Scientist: The target is an HNH domain-containing protein from Hyphomicrobiales: MCQMNNSNKLTKLRTVQAKKQNWRCFYCGFQMWDGDPTLFSERYHLPVRSLNRFRCTAEHLKPRMDGGEDRPENLVAACKFCNQTRHRMGKVLSPATYQRHVRNRITAWKWHPLACHHLLK

The starting antibody Fv, numbered sequentially along each chain, is: VH: QVQLVQSGAEVKKPGASVKVSCKASGYTFTDSSINWVRQATGQGLEWMGGMIVLDGTTGYAQKFQGRVTMTTNTAISTAYMELSSLRSEDTAVYYCVRRKILKSPDDDEPGFDPWGQGTLVTVSS VL: QSVLTQPPSASGTPGQRVTISCSGSSSNIGVNDVSWYQQLPGTAPKLLIYSNNKRPSGVPDRFSGSKSGTSASLAIGGLQSEDEADYYCAADDDTGPINTVFGGGTRLTVL

Here is the predicted structure of the unmutated complex.
């Protein structure tokens, strides 16, 4: 896809979902940012290397590679790390199964770096 | 050097309890979990449970639920495993083993490293 | 019975390549990384492979790991007599947040 109006539409749909989610990632529940990361970085004192990890992204519940579309019923807001990790898997887990997986790993301190956990408060 | 040193061998009668200690050195104790794995003679490794030292979160294998208690004393960097209501089939070498928690976004998922030297617990009538 | 299934034994001659399989399920290997452990006779286990295919410092590159679906494999190339040991796979299991499962172990003999 070229850089046409699809990216603008997708960003708007994602933002609607993020607002419904109080800007918390659908999977991990950690706080996310959009736009200028400076306020987020200053508010939460995150390591610079972790900042982009929590950027708000559009998450396709049914992956695009499996025929998922850019529609409100197929989209939630997820942090970049959770989104990318789910879609890197050989077999993409269902949203519910992946959420359980992510929450288990957060409890075991194996998902996000130690310095980022205050984003869950 | 990162090291886990366990308490010495124990001989127990059926029905008794045993408490094995595991002293950590060479790293920040609270940045890890301590897991306990046992091995009966000629048998494989059996995970018993683990504890996140930072916040005390603990999980036990279902087989040991109700008989095992895992604790720590962070002031002396020591973990403990207590197994109660001992039976002859509990005769085994008991290992403590560290697993790091994730500190950097670039870290790979850690394995179990290092292992303690093992503590032989013999249960005989 | 162990949750992860390994062959009870494997063998090879010096210089050959040997593989050891580890079969799990969608709740463990299917979603979590695999690690492998070498246990020499009379000693504690030693970490050999972590994060599916990574080697700790000091482990020779003739040891390699891979994972596909719900199964994992340890390969040992250029087999040497000191590789005679028991090998165990392990993975976390998602039936709980603190839960790890091991394979039953494979006794490798170097002929």
């Amino acid at each position: 896809m070229c850089q046409m109006n699809n990216s603008n539409k997708l960003t708007k749909l994602r933002t609607v979902q993020a607002k419904k989610q109080n800007w918390r990632c659908f999977y991990c529940g950690f706080q996310m940012w959009d736009g200028d990361p400076t306020l987020f970085s200053e508010r939460y004192h995150l390591p610079v290397r972790s900042l982009n990890r929590f950027r708000c992204t559009a998450e396709h519940l049914k992956p695009r590679m499996d025929g998922g579309e850019d529609r409100p019923e197929n989209l939630v807001a997820a942090c970049k790390f959770c989104n990318q990790t789910r879609h890197r898997m050989g077999k993409v887990l269902s949203p519910a199964t992946y959420q359980r997986h992510v929450r288990n790993r957060i409890t075991a301190w194996k998902w996000h770096p130690l310095a980022c956990h205050h984003l869950l408060k | 050097q990162v090291q886990l040193v366990q308490s010495g061998a124990e001989v127990k009668k059926p029905g008794a309890s045993v408490k094995v200690s595991c002293k950590a050195s060479g790293y920040t104790f609270t940045d890890s979990s301590i897991n306990w794995v046992r091995q009966a003679t000629g048998q494989g490794l059996e995970w018993m449970g683990g504890m996140i030292v930072l916040d005390g979160t603990t999980g036990y294998a279902q087989k040991f639920q109700g008989r095992v208690t895992m604790t720590t004393n962070t002031a002396i960097s020591t973990a403990y495993m207590e197994l109660s209501s001992l039976r002859s089939e509990d005769t085994a070498v008991y290992y403590c083993v560290r697993r790091k928690i994730l500190k950097s976004p670039d870290d790979d998922e850690p394995g179990f490293d290092p292992w303690g030297q093992g503590t032989l617990v013999t249960v005989s009538s | 019975q162990s949750v992860l299934t390994q062959p009870p034994s494997a063998s090879g001659t010096p210089g050959q390549r040997v593989t050891i399989s580890c079969s799990g399920s969608s709740s463990n290997i299917g979603v979590n990384d695999v690690s492998w452990y070498q246990q020499l006779p009379g000693t504690a286990p030693k970490l050999l492979i972590y994060s599916n295919n990574k080697r700790p410092s000091g482990v020779p590159d003739r040891f390699s790991g891979s994972k596909s679906g719900t199964s994992a494999s340890l390969a040992i190339g250029g087999l040497q007599s000191e590789d005679e040991a028991d090998y165990y796979c392990a993975a976390d299991d998602d039936t709980g947040p603190i839960n790890t499962v091991f394979g039953g172990g494979t006794r490798l003999t170097v002929l």

Colleague: All structures and binding effects here are computed, and only experiments could confirm them.

Scientist: What do VH p.Ile52Val and p.Lys103Met do together?

Colleague: They are predicted to stabilize the complex, and this variant becomes the parent. In CDR-H2, the smaller valine keeps isoleucine's contacts with target Ala108 and Trp109. In CDR-H3, lysine only grazes target Pro113 and Leu114, whereas methionine settles against Leu114. That nonpolar pairing may help, though neither change is tested alone.

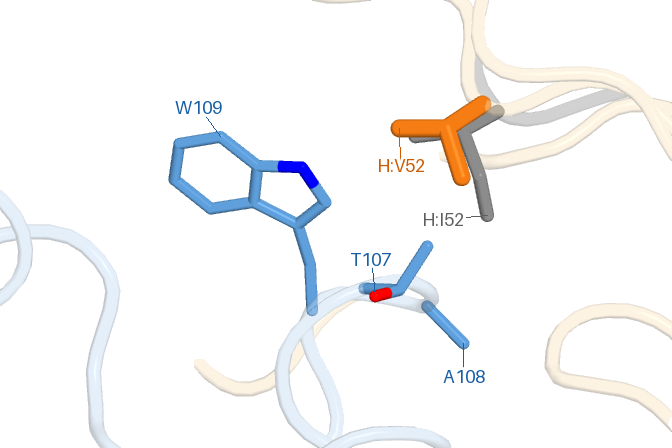
VH p.Ile52Val beside target Thr107, Ala108 and Trp109, with the old side chain gray, the new one orange and the target blue. These views use one predicted model apiece and draw its polar contacts as dashes; the discussion ignores those that don't recur across predictions.

Scientist: And VH p.Glu109Asp with VL p.Asp92Glu?

Colleague: Computed binding goes down. The shortened CDR-H3 acid still forms a salt bridge with target Arg105, as does the lengthened CDR-L3 acid with target Lys110, which VH Arg99 now also touches. These contacts don't explain the loss.

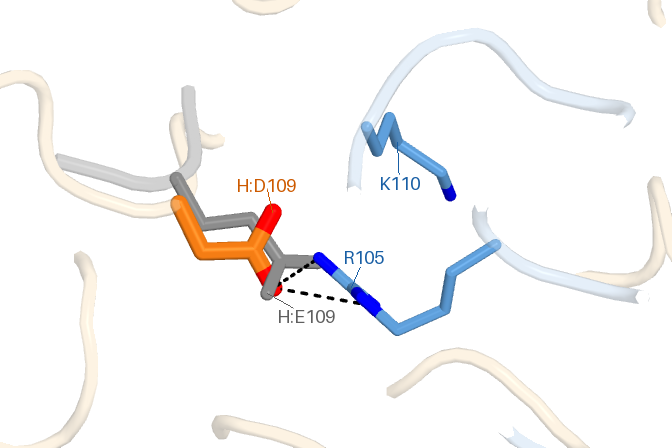
VH p.Glu109Asp with target Arg105 and Lys110.

Scientist: What about VL p.Ile98Leu?

Colleague: That variant is predicted to bind more weakly. Both isomers rest against target Ala108, but neighboring VL Pro97 loses contact with target Asn104. Moving the side chain's branch point may shift CDR-L3.

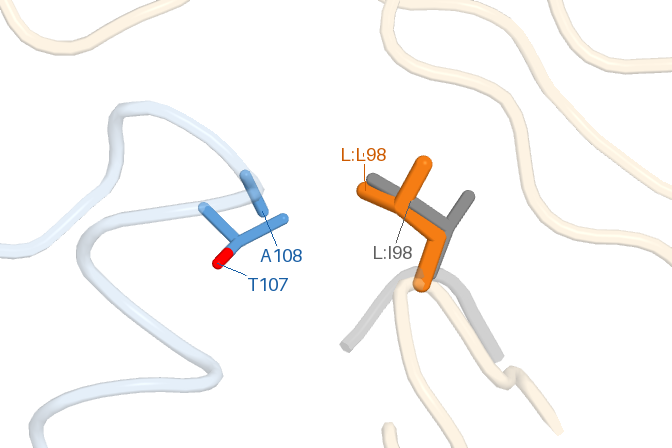
VL p.Ile98Leu near target Thr107 and Ala108.

Scientist: How does VL p.Asn99Pro fare?

Colleague: It brings a large predicted loss, with no reliable bound arrangement. The asparagine has no consistent target contact, so the cause may lie within CDR-L3: proline restricts the backbone and removes its amide hydrogen.

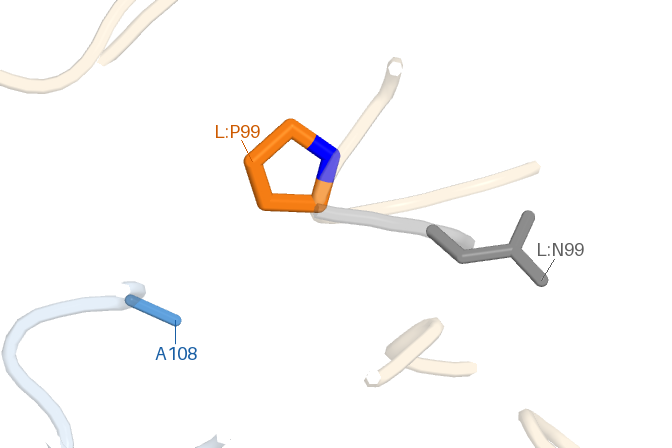
VL p.Asn99Pro with target Ala108.

Scientist: What happens with VL p.Asp94Val?

Colleague: Computed binding falls sharply, and the antibody's placement becomes uncertain. This CDR-L3 aspartate lies against target His101 and hydrogen-bonds to it, with a backbone hydrogen bond to target Asn104 as well. Valine's side chain cannot hydrogen-bond, which may be part of the cost.

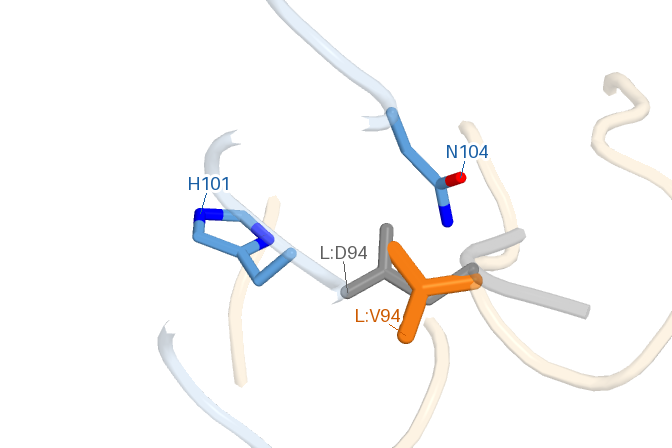
VL p.Asp94Val laid onto the parent's pose, with target His101 and Asn104.

Scientist: And VH p.Leu102Lys plus p.Asp106Glu?

Colleague: The pair is predicted to destabilize the complex severely, leaving no trustworthy pose. In the parent's CDR-H3, Leu102 nestles against target Lys110 through Pro113 and makes backbone-to-backbone hydrogen bonds with target Trp109 and Leu114. VH Asp106 forms a salt bridge with target Arg49. Lysine plausibly suits leucine's snug site poorly, but the two effects can't be separated.

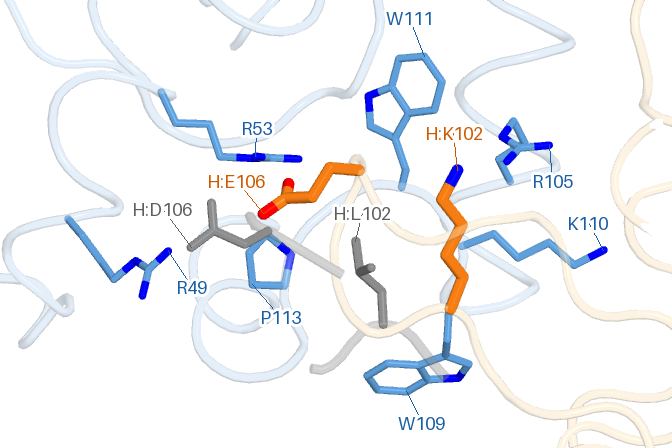
VH p.Leu102Lys and p.Asp106Glu with target Arg49, Trp109, Lys110, Trp111 and Pro113.

Scientist: What does VL p.Asp92Lys do?

Colleague: It is predicted to bind far more weakly, with no dependable docking. The aspartate pairs with target Lys110, so reversing its charge probably replaces attraction with repulsion.

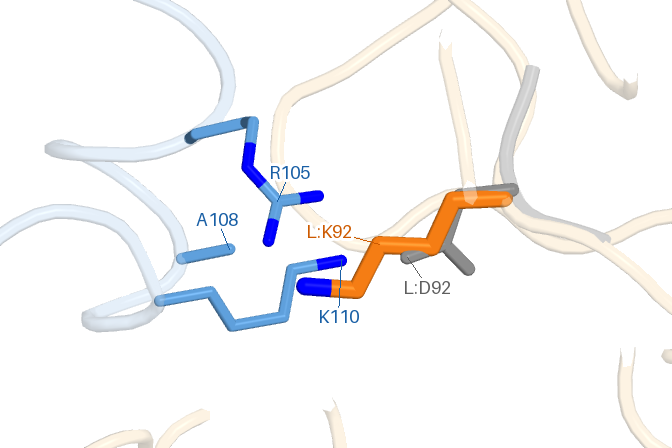
VL p.Asp92Lys laid onto the parent's pose, with target Arg105, Ala108 and Lys110.

Scientist: How about VL p.Asn32Tyr, in CDR-L1?

Colleague: The predicted loss is large, and the binding mode is unresolved. Asparagine hydrogen-bonds to target Arg105. A bulky aromatic ring may be unable to fit there while keeping that bond.

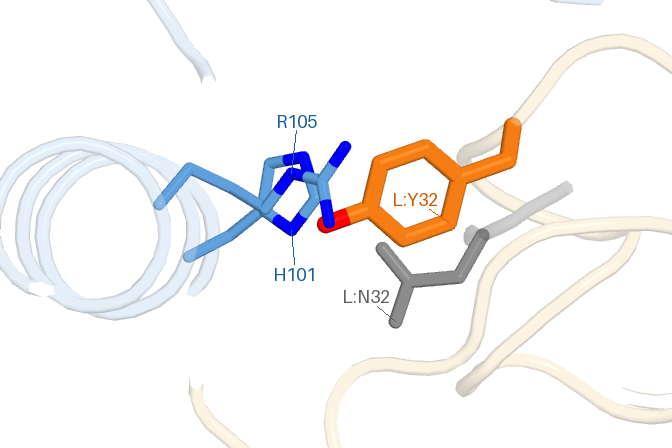
VL p.Asn32Tyr with target His101 and Arg105.

Scientist: What comes of VH p.Leu102Val?

Colleague: Computed binding drops steeply, and no convincing complex emerges. Valine is nonpolar too, but it is shorter and branches nearer the backbone. It may fail to fill the site along target Lys110 through Pro113, or disturb the backbone hydrogen bonds. Leucine's shape seems to matter.

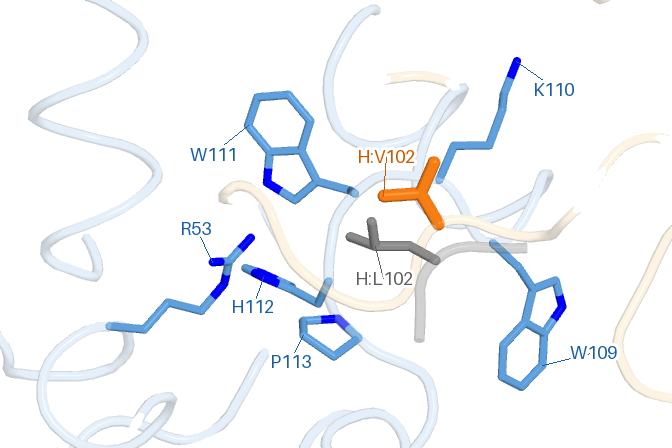
VH p.Leu102Val laid onto the parent's pose, with target Trp109 through Pro113.

Scientist: And VH p.Asp55Thr?

Colleague: It is predicted to destabilize the complex. This CDR-H2 aspartate both touches target Trp109 and hydrogen-bonds to it. Threonine keeps the contact but loses the bond, which likely accounts for the decline.

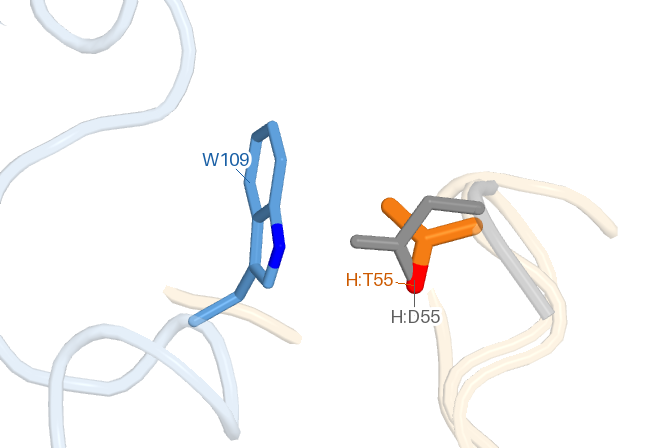
VH p.Asp55Thr beside target Trp109.

Scientist: What about VH p.Leu54Phe with p.Asp55Leu?

Colleague: This variant is predicted to bind much more weakly, and its orientation is left in doubt. Both original residues lie against target Trp109. Leucine cannot supply aspartate's hydrogen bond, and phenylalanine may crowd the site, though their shares are unknown.

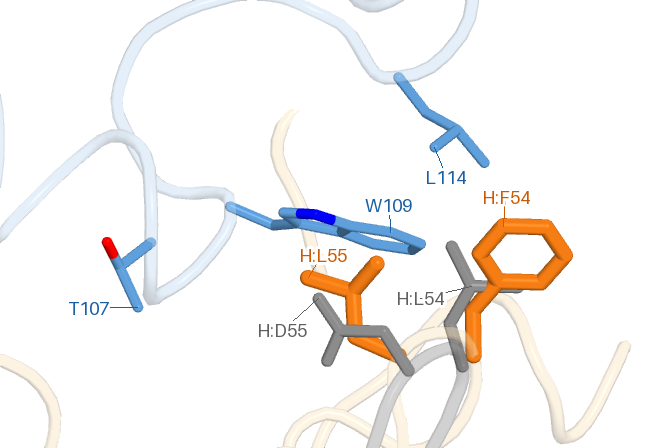
VH p.Leu54Phe and p.Asp55Leu with target Thr107, Trp109 and Leu114.

Scientist: How does VH p.Arg99Gln turn out?

Colleague: Computed binding goes up, making this the new parent. The CDR-H3 arginine puts a positive charge close to target Lys110, whereas neutral glutamine hydrogen-bonds to that lysine. VL Asp92 also gains a salt bridge with target Arg105. Relieving repulsion while adding these bonds probably explains the gain.

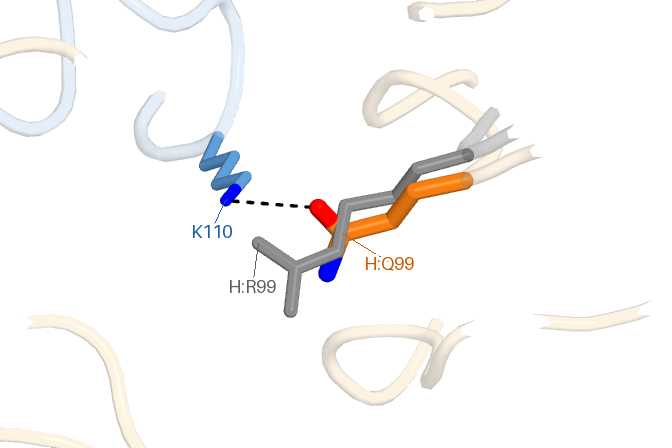
VH p.Arg99Gln beside target Lys110.

Scientist: What is the effect of VH p.Ser104Thr?

Colleague: Predicted binding is essentially unchanged, so the parent stays. Serine and threonine both just brush target Arg49 and Pro113, and the extra methyl group seems to matter little at this CDR-H3 position.

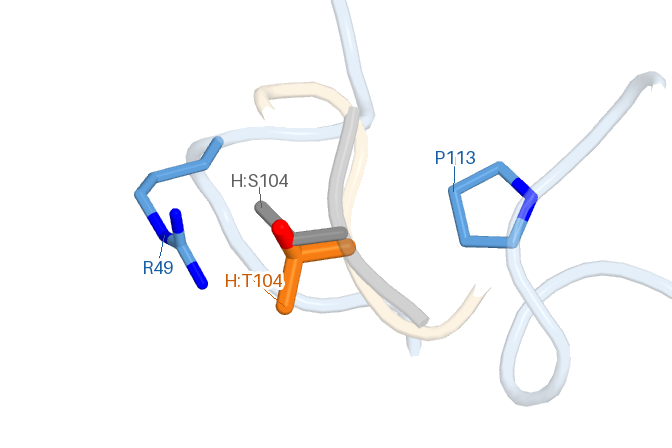
VH p.Ser104Thr near target Arg49 and Pro113.

Scientist: And VH p.Ile101Leu with p.Asp106Phe?

Colleague: Computed binding holds about level, and neither change is kept. Leucine retains isoleucine's contact with target Trp109 but loses target Leu114. Phenylalanine leans against target Arg49 in place of the salt bridge. VH Pro105 gains contact and a backbone hydrogen bond with target Arg53, while VH Leu102 loses its backbone bond to target Trp109. These shifts may offset each other.

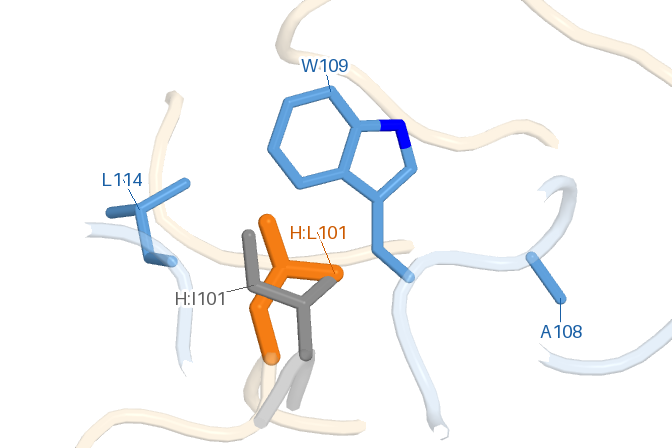
VH p.Ile101Leu with target Ala108, Trp109 and Leu114.

Scientist: What about VL p.Asp94Asn with p.Pro97Asp?

Colleague: They give a large predicted loss. Asparagine preserves the hydrogen bonds to target His101 and Asn104, but loses the close fit against His101. Proline sits against target Asn104 and Thr107, whereas its replacement only skims them and target Arg100. VL Ile98 also loses target Ala108. CDR-L3 seems to fit more loosely, though either change could be responsible.

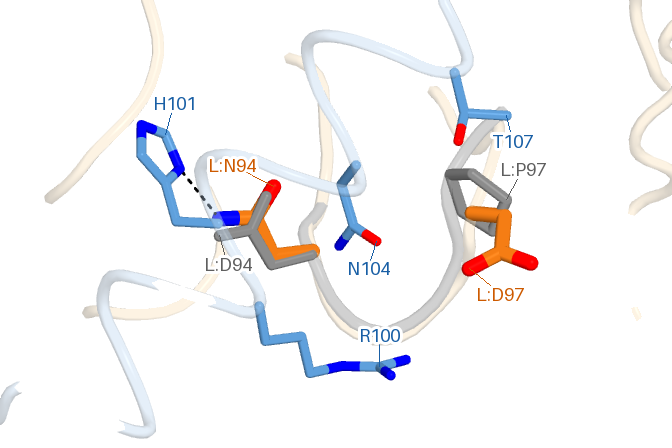
VL p.Asp94Asn and p.Pro97Asp with target Arg100, His101, Asn104 and Thr107.

Scientist: Which design comes out best overall?

Colleague: The one carrying VH p.Ile52Val, p.Arg99Gln and p.Lys103Met, which is predicted to bind far more tightly than the start, with a confidently modelled interface: VH: QVQLVQSGAEVKKPGASVKVSCKASGYTFTDSSINWVRQATGQGLEWMGGMVVLDGTTGYAQKFQGRVTMTTNTAISTAYMELSSLRSEDTAVYYCVRQKILMSPDDDEPGFDPWGQGTLVTVSS VL: QSVLTQPPSASGTPGQRVTISCSGSSSNIGVNDVSWYQQLPGTAPKLLIYSNNKRPSGVPDRFSGSKSGTSASLAIGGLQSEDEADYYCAADDDTGPINTVFGGGTRLTVL

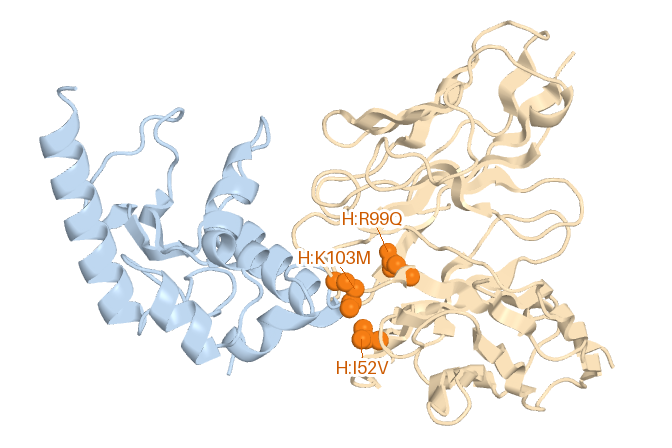
The final complex, with the target pale blue, the antibody pale orange and side chains that differ from the start as orange spheres.

Scientist: So what does this target want from a binder?

Colleague: The predictions favor well-fitted nonpolar side chains along target Ala108 through Leu114: leucine at VH 102, supported by Val52, Leu54, Ile101 and Met103 in VH and by Pro97 and Ile98 in VL. They also favor hydrogen-bonding aspartates at VH 55 and VL 94, facing target Trp109 and His101.

Target Arg105 and Lys110 suit acidic or neutral polar partners, namely VH Glu109, VL Asp92 and VH Gln99. VH 104 accepts threonine, and the salt bridge from VH 106 to target Arg49 appears replaceable, at least alongside a second change.

Avoid positive charge near target Lys110, tyrosine at VL 32 and proline at VL 99. Even conservative swaps at VH 102 and VL 98 carry a predicted cost.